# Reading a nanobody interface on a Mesorhizobium DUF982 protein

The nanobody covers a mixed surface on its target, a DUF982 domain-containing protein from Mesorhizobium. A helical stretch sets acidic side chains among aromatic ones, nearby strands offer hydrophobic side chains and backbone groups, and loops complete the site.

Target sequence: MSVRTFESPVFVRASEDLILEIACLEDAFDFLDEWPKHQRGIVYETAKRACHRAFDGLIPLKVARDAFAGFARSVKILEDVATTMPWITARRSGETGGVAA

Starting nanobody: EVQLVESGGGLVKPGGSLRLSCAASGFLIPLYLTAWFRQAPGKEREFVSKIGLLGITDYADSVKGRFTISRDNAKNSLYLQMNSLRAEDTAVYYCARISVSLPPDEAIWGQGTLVTVSS

Computed backbone of the complex, before any changes:
């Protein structure tokens, strides 16, 4: 279990049928590691560095969370669940970022 | 509880094929980085293949072109199709839920399924 939990999660669209809840640094690292290398621009690198610095305790988690959200926005996968899909996240809510563990 | 249960191991001749399955409970496979590892007698556990949150797959060089990882979200299961099997593929195969930010001893491991490739 991570002590690196974001104050609020970042929701990203992974596919037509799947929205992921990025709730902590571990989620963010796994997502960034998978992101295609040829699509890794400056915003990606900024988010990755912010997440690493937050992991090392050098900056607040919120700064890393916001940097990750900026990356997600820049590649057009950021979802504003509160305004666009309140119903879809209610289907067995709490499971969008992972199963209970 | 979070669990992974492997199945499908067995005895197969060189050049043969085998399909391993891994049923997950307590979590949804597509929401996590999941992988296959293997451990031959007297050797350290080694990476075989992984499939990530975006569905992108990766393989160890020793199995590329012969093994295919896949998942079935409806069955909440992870698969490893193994073709052109060789004696050096003999090992206990493990299904795992991993993270790039966590050490292997904090991953969730199955109990393993034995694959023996022998004449």
């Amino acid at each position: 279990m991570s002590v690196r939990t974001f104050e609020s999660p970042v929701f990203v669209r992974a596919s037509e049928d799947l929205i992921l809840e990025i709730a902590c640094l571990e989620d963010a690292f796994d997502f960034l590691d998978e992101w295609p290398k040829h699509q890794r621009g400056i915003v990606y690198e900024t988010a990755k560095r912010a997440c690493h610095r937050a992991f090392d305790g050098l900056i607040p988690l919120k700064v890393a969370r916001d940097a990750f959200a900026g990356f997600a926005r820049s590649v057009k996968i950021l979802e504003d669940v509160a305004t666009t899909m309140p119903w879809i996240t209610a289907r067995r809510s709490g499971e969008t970022g992972g199963v209970a563990a | 509880e979070v669990q992974l249960v492997e199945s499908g191991g067995g005895l197969v001749k060189p050049g043969g094929s085998l399909r391993l399955s891994c049923a997950a409970s307590g979590f949804l496979i597509p929401l996590y980085l999941t992988a296959w590892f293997r451990q031959a007698p007297g050797k350290e556990r080694e990476f075989v293949s992984k499939i990530g949150l975006l569905g992108i797959t990766d393989y160890a060089d020793s199995v590329k072109g012969r093994f295919t990882i896949s998942r079935d979200n409806a069955k909440n299961s992870l698969y490893l199709q193994m073709n052109s099997l060789r004696a050096e593929d003999t090992a206990v195969y493990y299904c795992a839920r991993i993270s790039v930010s966590l050490p292997p001893d904090e991953a969730i491991w199955g109990q393993g399924t034995l694959v023996t490739v022998s004449s």

Residues are numbered sequentially along each chain, not by an antibody scheme. All three binding loops engage the target at the start: CDR1 lies against target L18, CDR2 gathers around target E34, and CDR3 rests near target D30.

Every structure and outcome here comes from computation rather than experiment. Each variant is compared with the template, the best design up to that point.

## L54M and I56Y

Q: How do the CDR2 mutations L54M and I56Y fare together?

A: The modelled interaction gets weaker, and the template stays. Binder L54 nestles among target A14, F31, E34 and W35, while binder I56 leans on target E34 and P36. The variant cannot be placed reliably. The new side chains may fit poorly, but their effects cannot be separated.

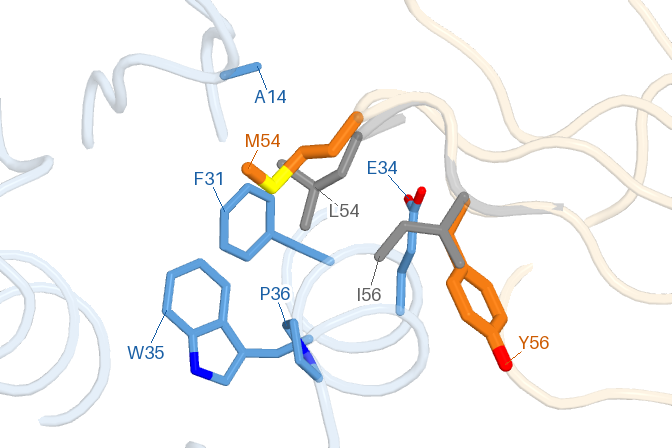
L54M and I56Y overlaid on the template's pose near target F31, E34, W35 and P36, with old side chains gray, new ones orange and target residues blue. In every panel, a dashed line is a polar contact in that particular model; the text follows the consensus of the predictions, so the two can differ.

## Y32R and L54D

Q: What follows from pairing Y32R in CDR1 with L54D in CDR2?

A: The pair weakens the modelled interaction and is dropped. Binder Y32 only grazes target G97, whereas L54 occupies a largely hydrophobic patch. Burying aspartate there, beside target E34, is plausibly costly, though the variant has no dependable pose and Y32R may contribute.

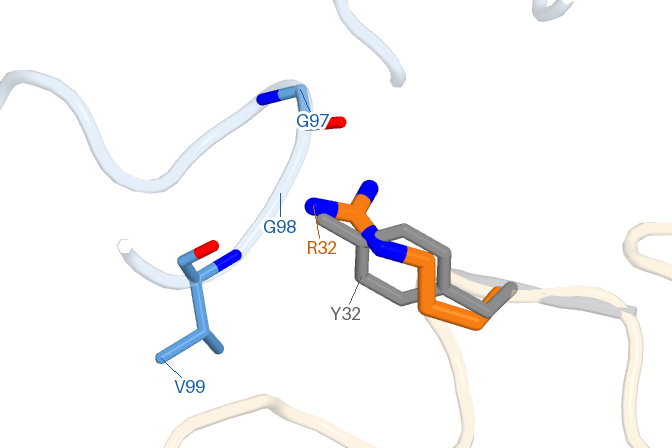
Y32R overlaid on the template's pose, with target G97, G98 and V99.

## L31Q

Q: What does L31Q, a polar replacement in CDR1, do?

A: The modelled interaction gets much stronger, and this variant becomes the template. Leucine rests against target L18 and G98. Glutamine instead hydrogen-bonds to the backbone of target I19 and E21 and lies against L20. Its amide can both donate and accept hydrogen bonds, which probably suits this strand. Binder P30 also gains contact with target L18, and binder L33 with target D30.

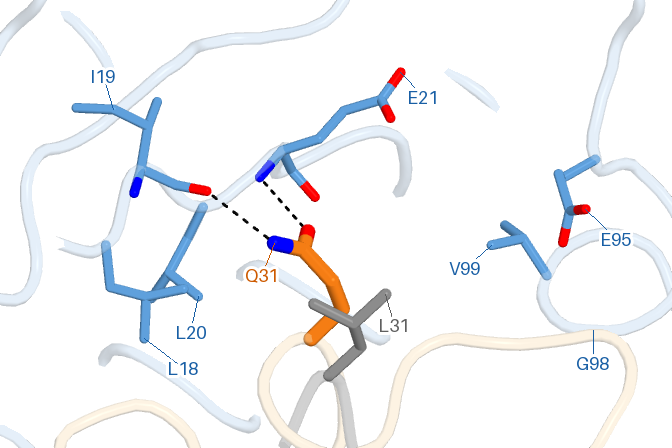
L31Q beside target L18, I19, L20 and E21.

## R97N

Q: How does the design respond to R97N in CDR3?

A: With a much weaker modelled interaction, so arginine stays. Binder R97 has no persistent target contact, yet the variant lacks a credible pose. The contacts do not explain this, although arginine may help shape the loop.

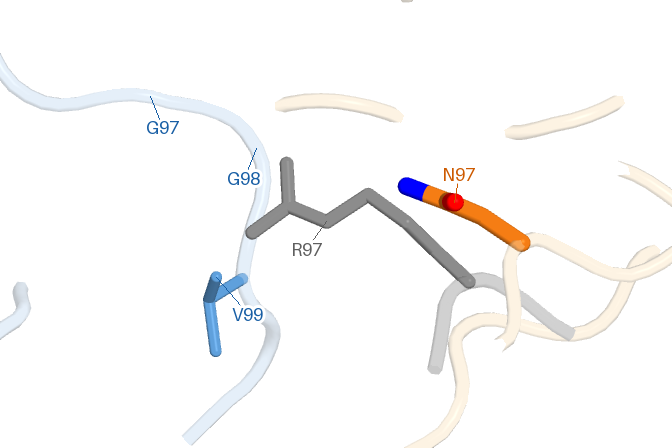
R97N with target G97, G98 and V99.

## E106D

Q: E106D shortens an acidic CDR3 side chain by one carbon. What is the effect?

A: The modelled interaction weakens sharply, and the mutation is discarded. Binder E106 has no regular partner on the target, and the variant's placement is uncertain. Since the charge is preserved, side-chain reach or loop conformation may be what matters.

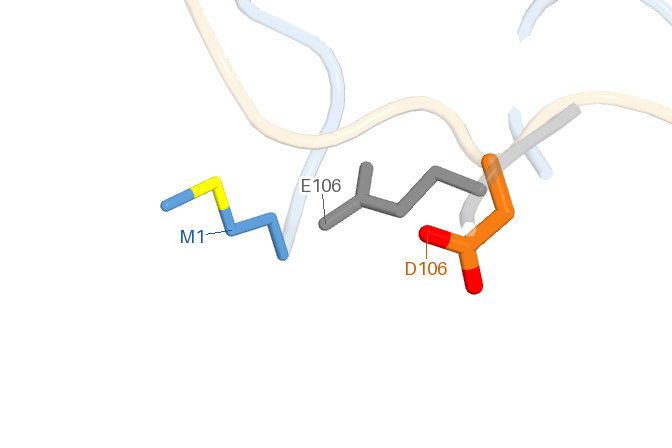
E106D superimposed on the template's pose, with target M1.

## S99N

Q: What happens with S99N in CDR3?

A: The modelled interaction becomes far weaker, leaving the template unchanged. Binder S99 hydrogen-bonds to target D30. Asparagine can form such bonds too, but its larger amide may not match the local geometry. No trustworthy pose is available to check that idea.

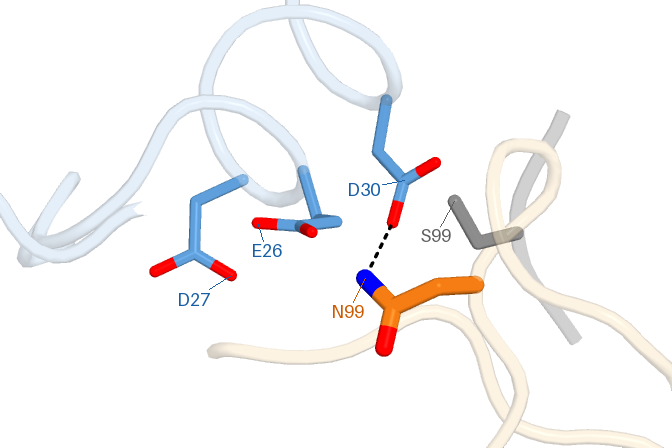
S99N near target E26, D27 and D30.

## I56K

Q: I56K puts a positive charge in CDR2. How does it compare?

A: It greatly weakens the modelled interaction and is not kept. Binder I56 sits against target E34 and forms a backbone hydrogen bond with it. Lysine might seem a natural partner for glutamate, but the variant finds no convincing pose, suggesting that the branched hydrocarbon is more useful here.

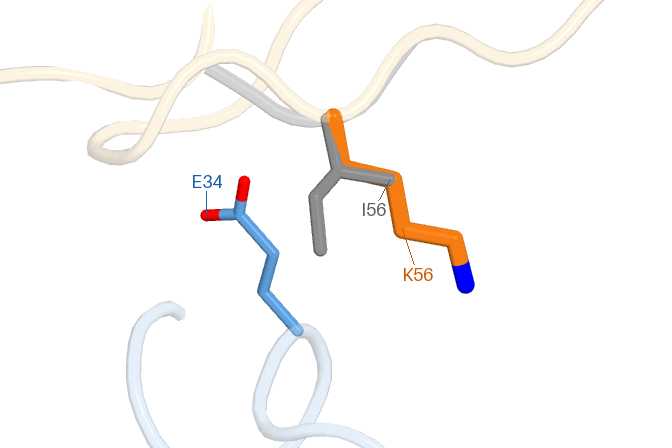
I56K placed on the template's pose beside target E34.

## L53Y and E106R

Q: What comes of combining L53Y in CDR2 with E106R in CDR3?

A: A much weaker modelled interaction, so neither is retained. Binder L53 fits against target L20 and F31, where tyrosine could be too bulky. However, the variant has no reliable pose, and binder position 106 has already proved sensitive, so either mutation could be responsible.

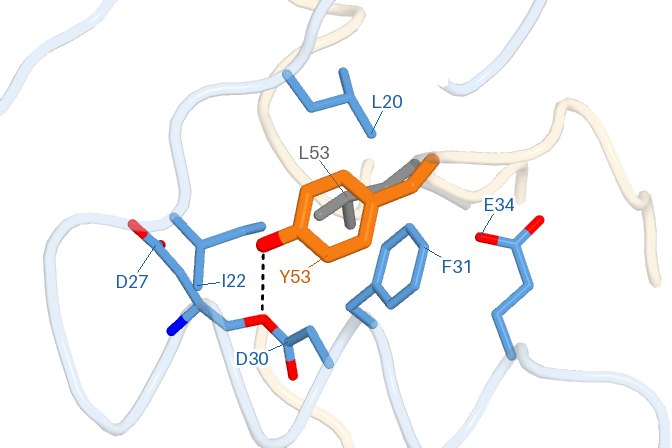
L53Y among target L20, D30, F31 and E34.

## S99Y

Q: How does S99Y, an aromatic replacement in CDR3, fare?

A: The modelled interaction gets stronger, and S99Y joins L31Q in the template. Serine's hydrogen bond to target D30 gives way to tyrosine packing against target V3, C24, E26 and D27, while binder V100 loses contact with target D33. The broad ring probably repays those losses by covering surface that neither serine nor asparagine can span.

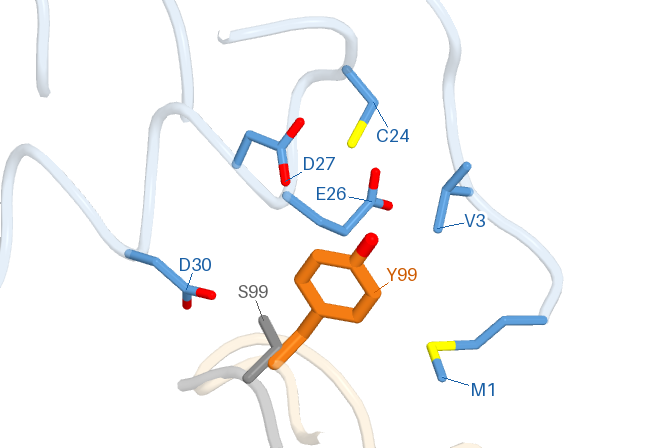
S99Y with target V3, C24, E26, D27 and D30.

## L54N

Q: What does L54N in CDR2 do on its own?

A: The modelled interaction is far weaker, so leucine remains. Binder L54 contacts target A14, F31, E34 and W35, and with asparagine the complex is no longer well defined. The two side chains are similar in size, which points to hydrophobic character as an important requirement.

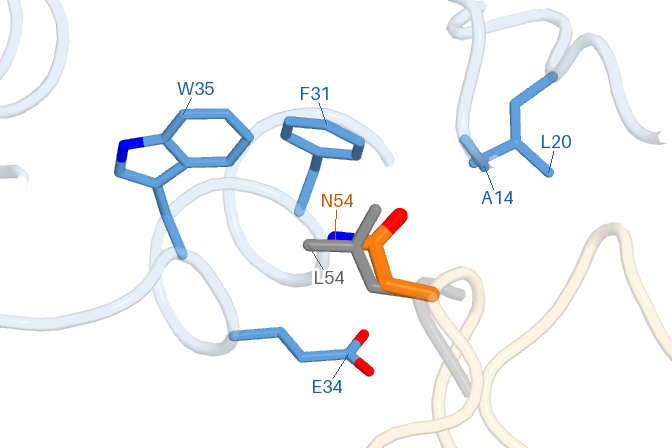
L54N overlaid on the template's pose near target A14, F31, E34 and W35.

## L54D and Y99F

Q: How do L54D in CDR2 and Y99F in CDR3 behave together?

A: They weaken the modelled interaction greatly, and both are set aside. Aspartate puts a charge where leucine meets target F31 and W35, while phenylalanine removes the hydroxyl of binder Y99. No clear pose emerges. The L54N result makes aspartate the likelier cause, but Y99F is not tested alone.

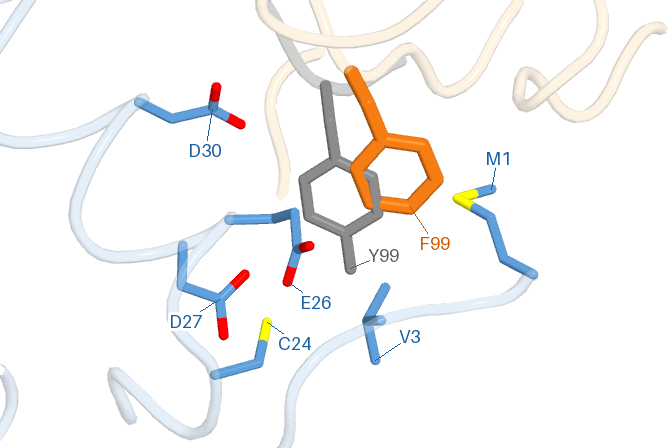
Y99F superimposed on the template's pose near target V3, C24, E26 and D27.

## G55R and A107G

Q: What is the result of G55R in CDR2 with A107G in CDR3?

A: A stronger modelled interaction, and both mutations enter the template. Binder R55 keeps the backbone hydrogen bond that glycine makes with target E34, and binder position 107 has no lasting target contact in either form. Added positive charge may suit the acidic surface, or glycine may relax CDR3, but the contacts establish neither explanation.

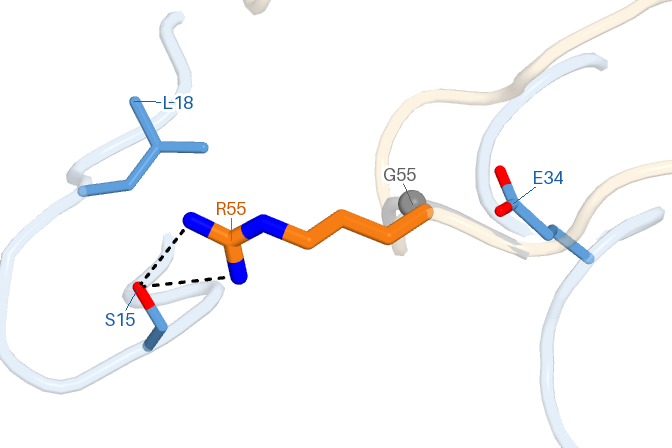
G55R with target S15, L18 and E34.

## P30A

Q: P30A removes a proline ring from CDR1. What changes?

A: The modelled interaction stays about level, and the template keeps proline. Both side chains touch target L18, so a small nonpolar group appears sufficient.

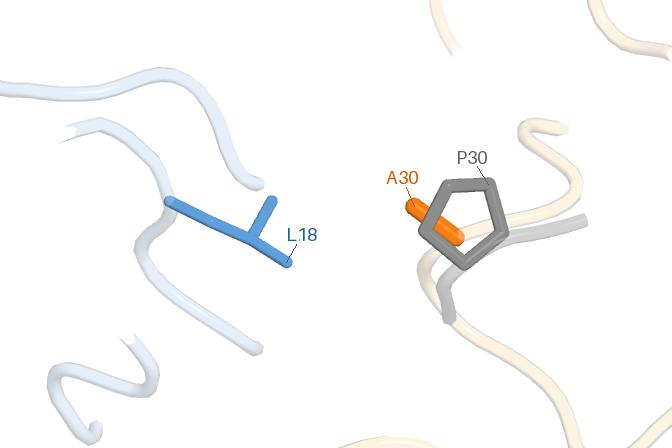
P30A beside target L18.

## R97K

Q: How does R97K, which preserves the charge in CDR3, compare?

A: The modelled interaction gets weaker, so R97 is retained. Arginine brushes target T96 and lysine brushes target M1, contacts too slight to explain the difference. Taken with R97N, this suggests that arginine's length or guanidinium group offers something beyond charge.

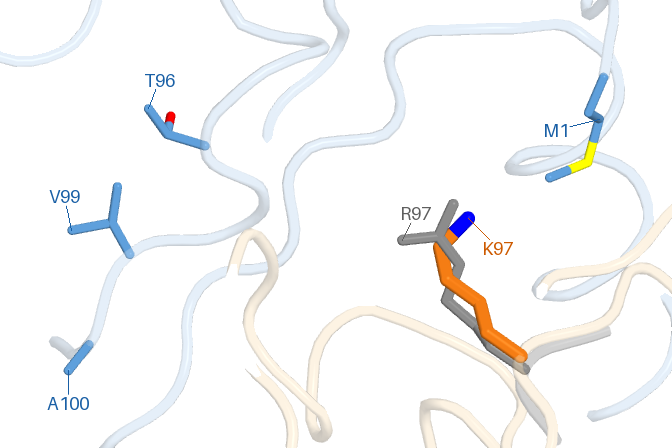
R97K with target M1, T96, V99 and A100.

## Q31W and E106L

Q: What happens when Q31W in CDR1 accompanies E106L in CDR3?

A: The modelled interaction weakens substantially, and the template stands. Tryptophan keeps the hydrogen bond to the backbone of target I19 and lies against L20 and E21, but loses glutamine's bond to the E21 backbone. Binder L106 settles against target M1, which glutamate only skims. The lost bond, the lost glutamate or both may outweigh the added packing.

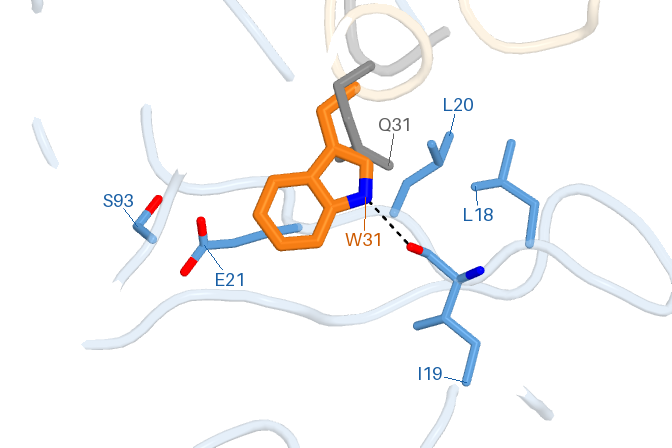
Q31W near target L18, I19, L20 and E21.

## L53F and V100A

Q: L53F enlarges a CDR2 side chain while V100A trims one in CDR3. What is the net effect?

A: The modelled interaction is weaker, and neither is carried forward. Phenylalanine keeps leucine's partners, target L20, D30, F31 and E34. Alanine retains the backbone hydrogen bond to target D30 but loses valine's packing against F29, D30 and D33, while binder Y99 picks up target C24. The lost packing is a plausible cause, though L53F may share responsibility.

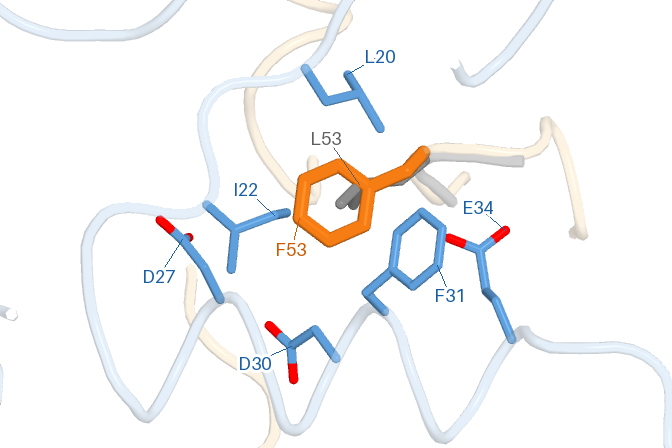
L53F among target L20, D30, F31 and E34.

## G52H

Q: What does adding a side chain through G52H do in CDR2?

A: It makes the modelled interaction much weaker, so glycine stays. Binder G52 scarcely reaches target E34, whereas histidine presses against it. The ring may crowd a residue that anchors the CDR2 backbone, or the loop may need glycine's conformational freedom.

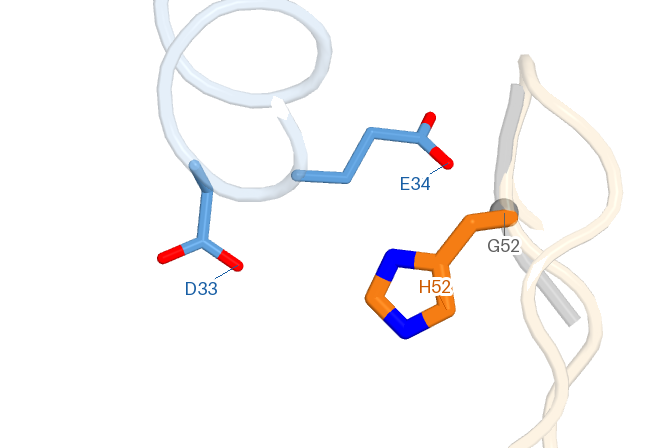
G52H beside target D33 and E34.

## The resulting design

The best design carries L31Q, G55R, S99Y and A107G. Its modelled interaction is much stronger than that of the start, and its interface is predicted with confidence.

Final nanobody: EVQLVESGGGLVKPGGSLRLSCAASGFLIPQYLTAWFRQAPGKEREFVSKIGLLRITDYADSVKGRFTISRDNAKNSLYLQMNSLRAEDTAVYYCARIYVSLPPDEGIWGQGTLVTVSS

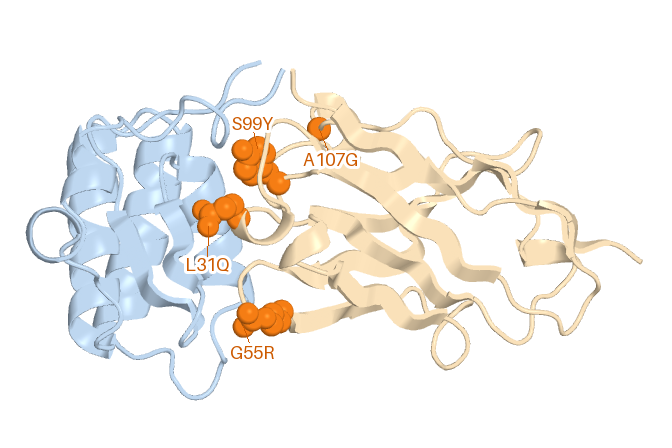
The whole final complex, with the target pale blue, the binder pale orange and side chains that differ from the start as orange spheres.

## What this target wants from a binder

In CDR1, the predictions favor glutamine at binder position 31, bonding to the strand backbone at target I19 and E21. Binder position 30 accepts proline or alanine.

In CDR2, they favor aliphatic side chains: binder L53 against target L20 and F31, binder L54 against target A14, F31 and W35, and binder I56 against target E34. The backbone of binder residues 53 to 56 holds that glutamate, with glycine preferred at 52.

In CDR3, they favor tyrosine at 99, against target V3 and E26, alongside binder V100 on the helix. Binder R55 and G107 are supported only as a pair.

The predictions argue against polar or charged residues at binder position 54, lysine at 56, histidine at 52 and asparagine at 99. They also favor leaving binder R97 and E106 alone, since even conservative mutations there weaken the modelled interaction despite little direct contact with the target.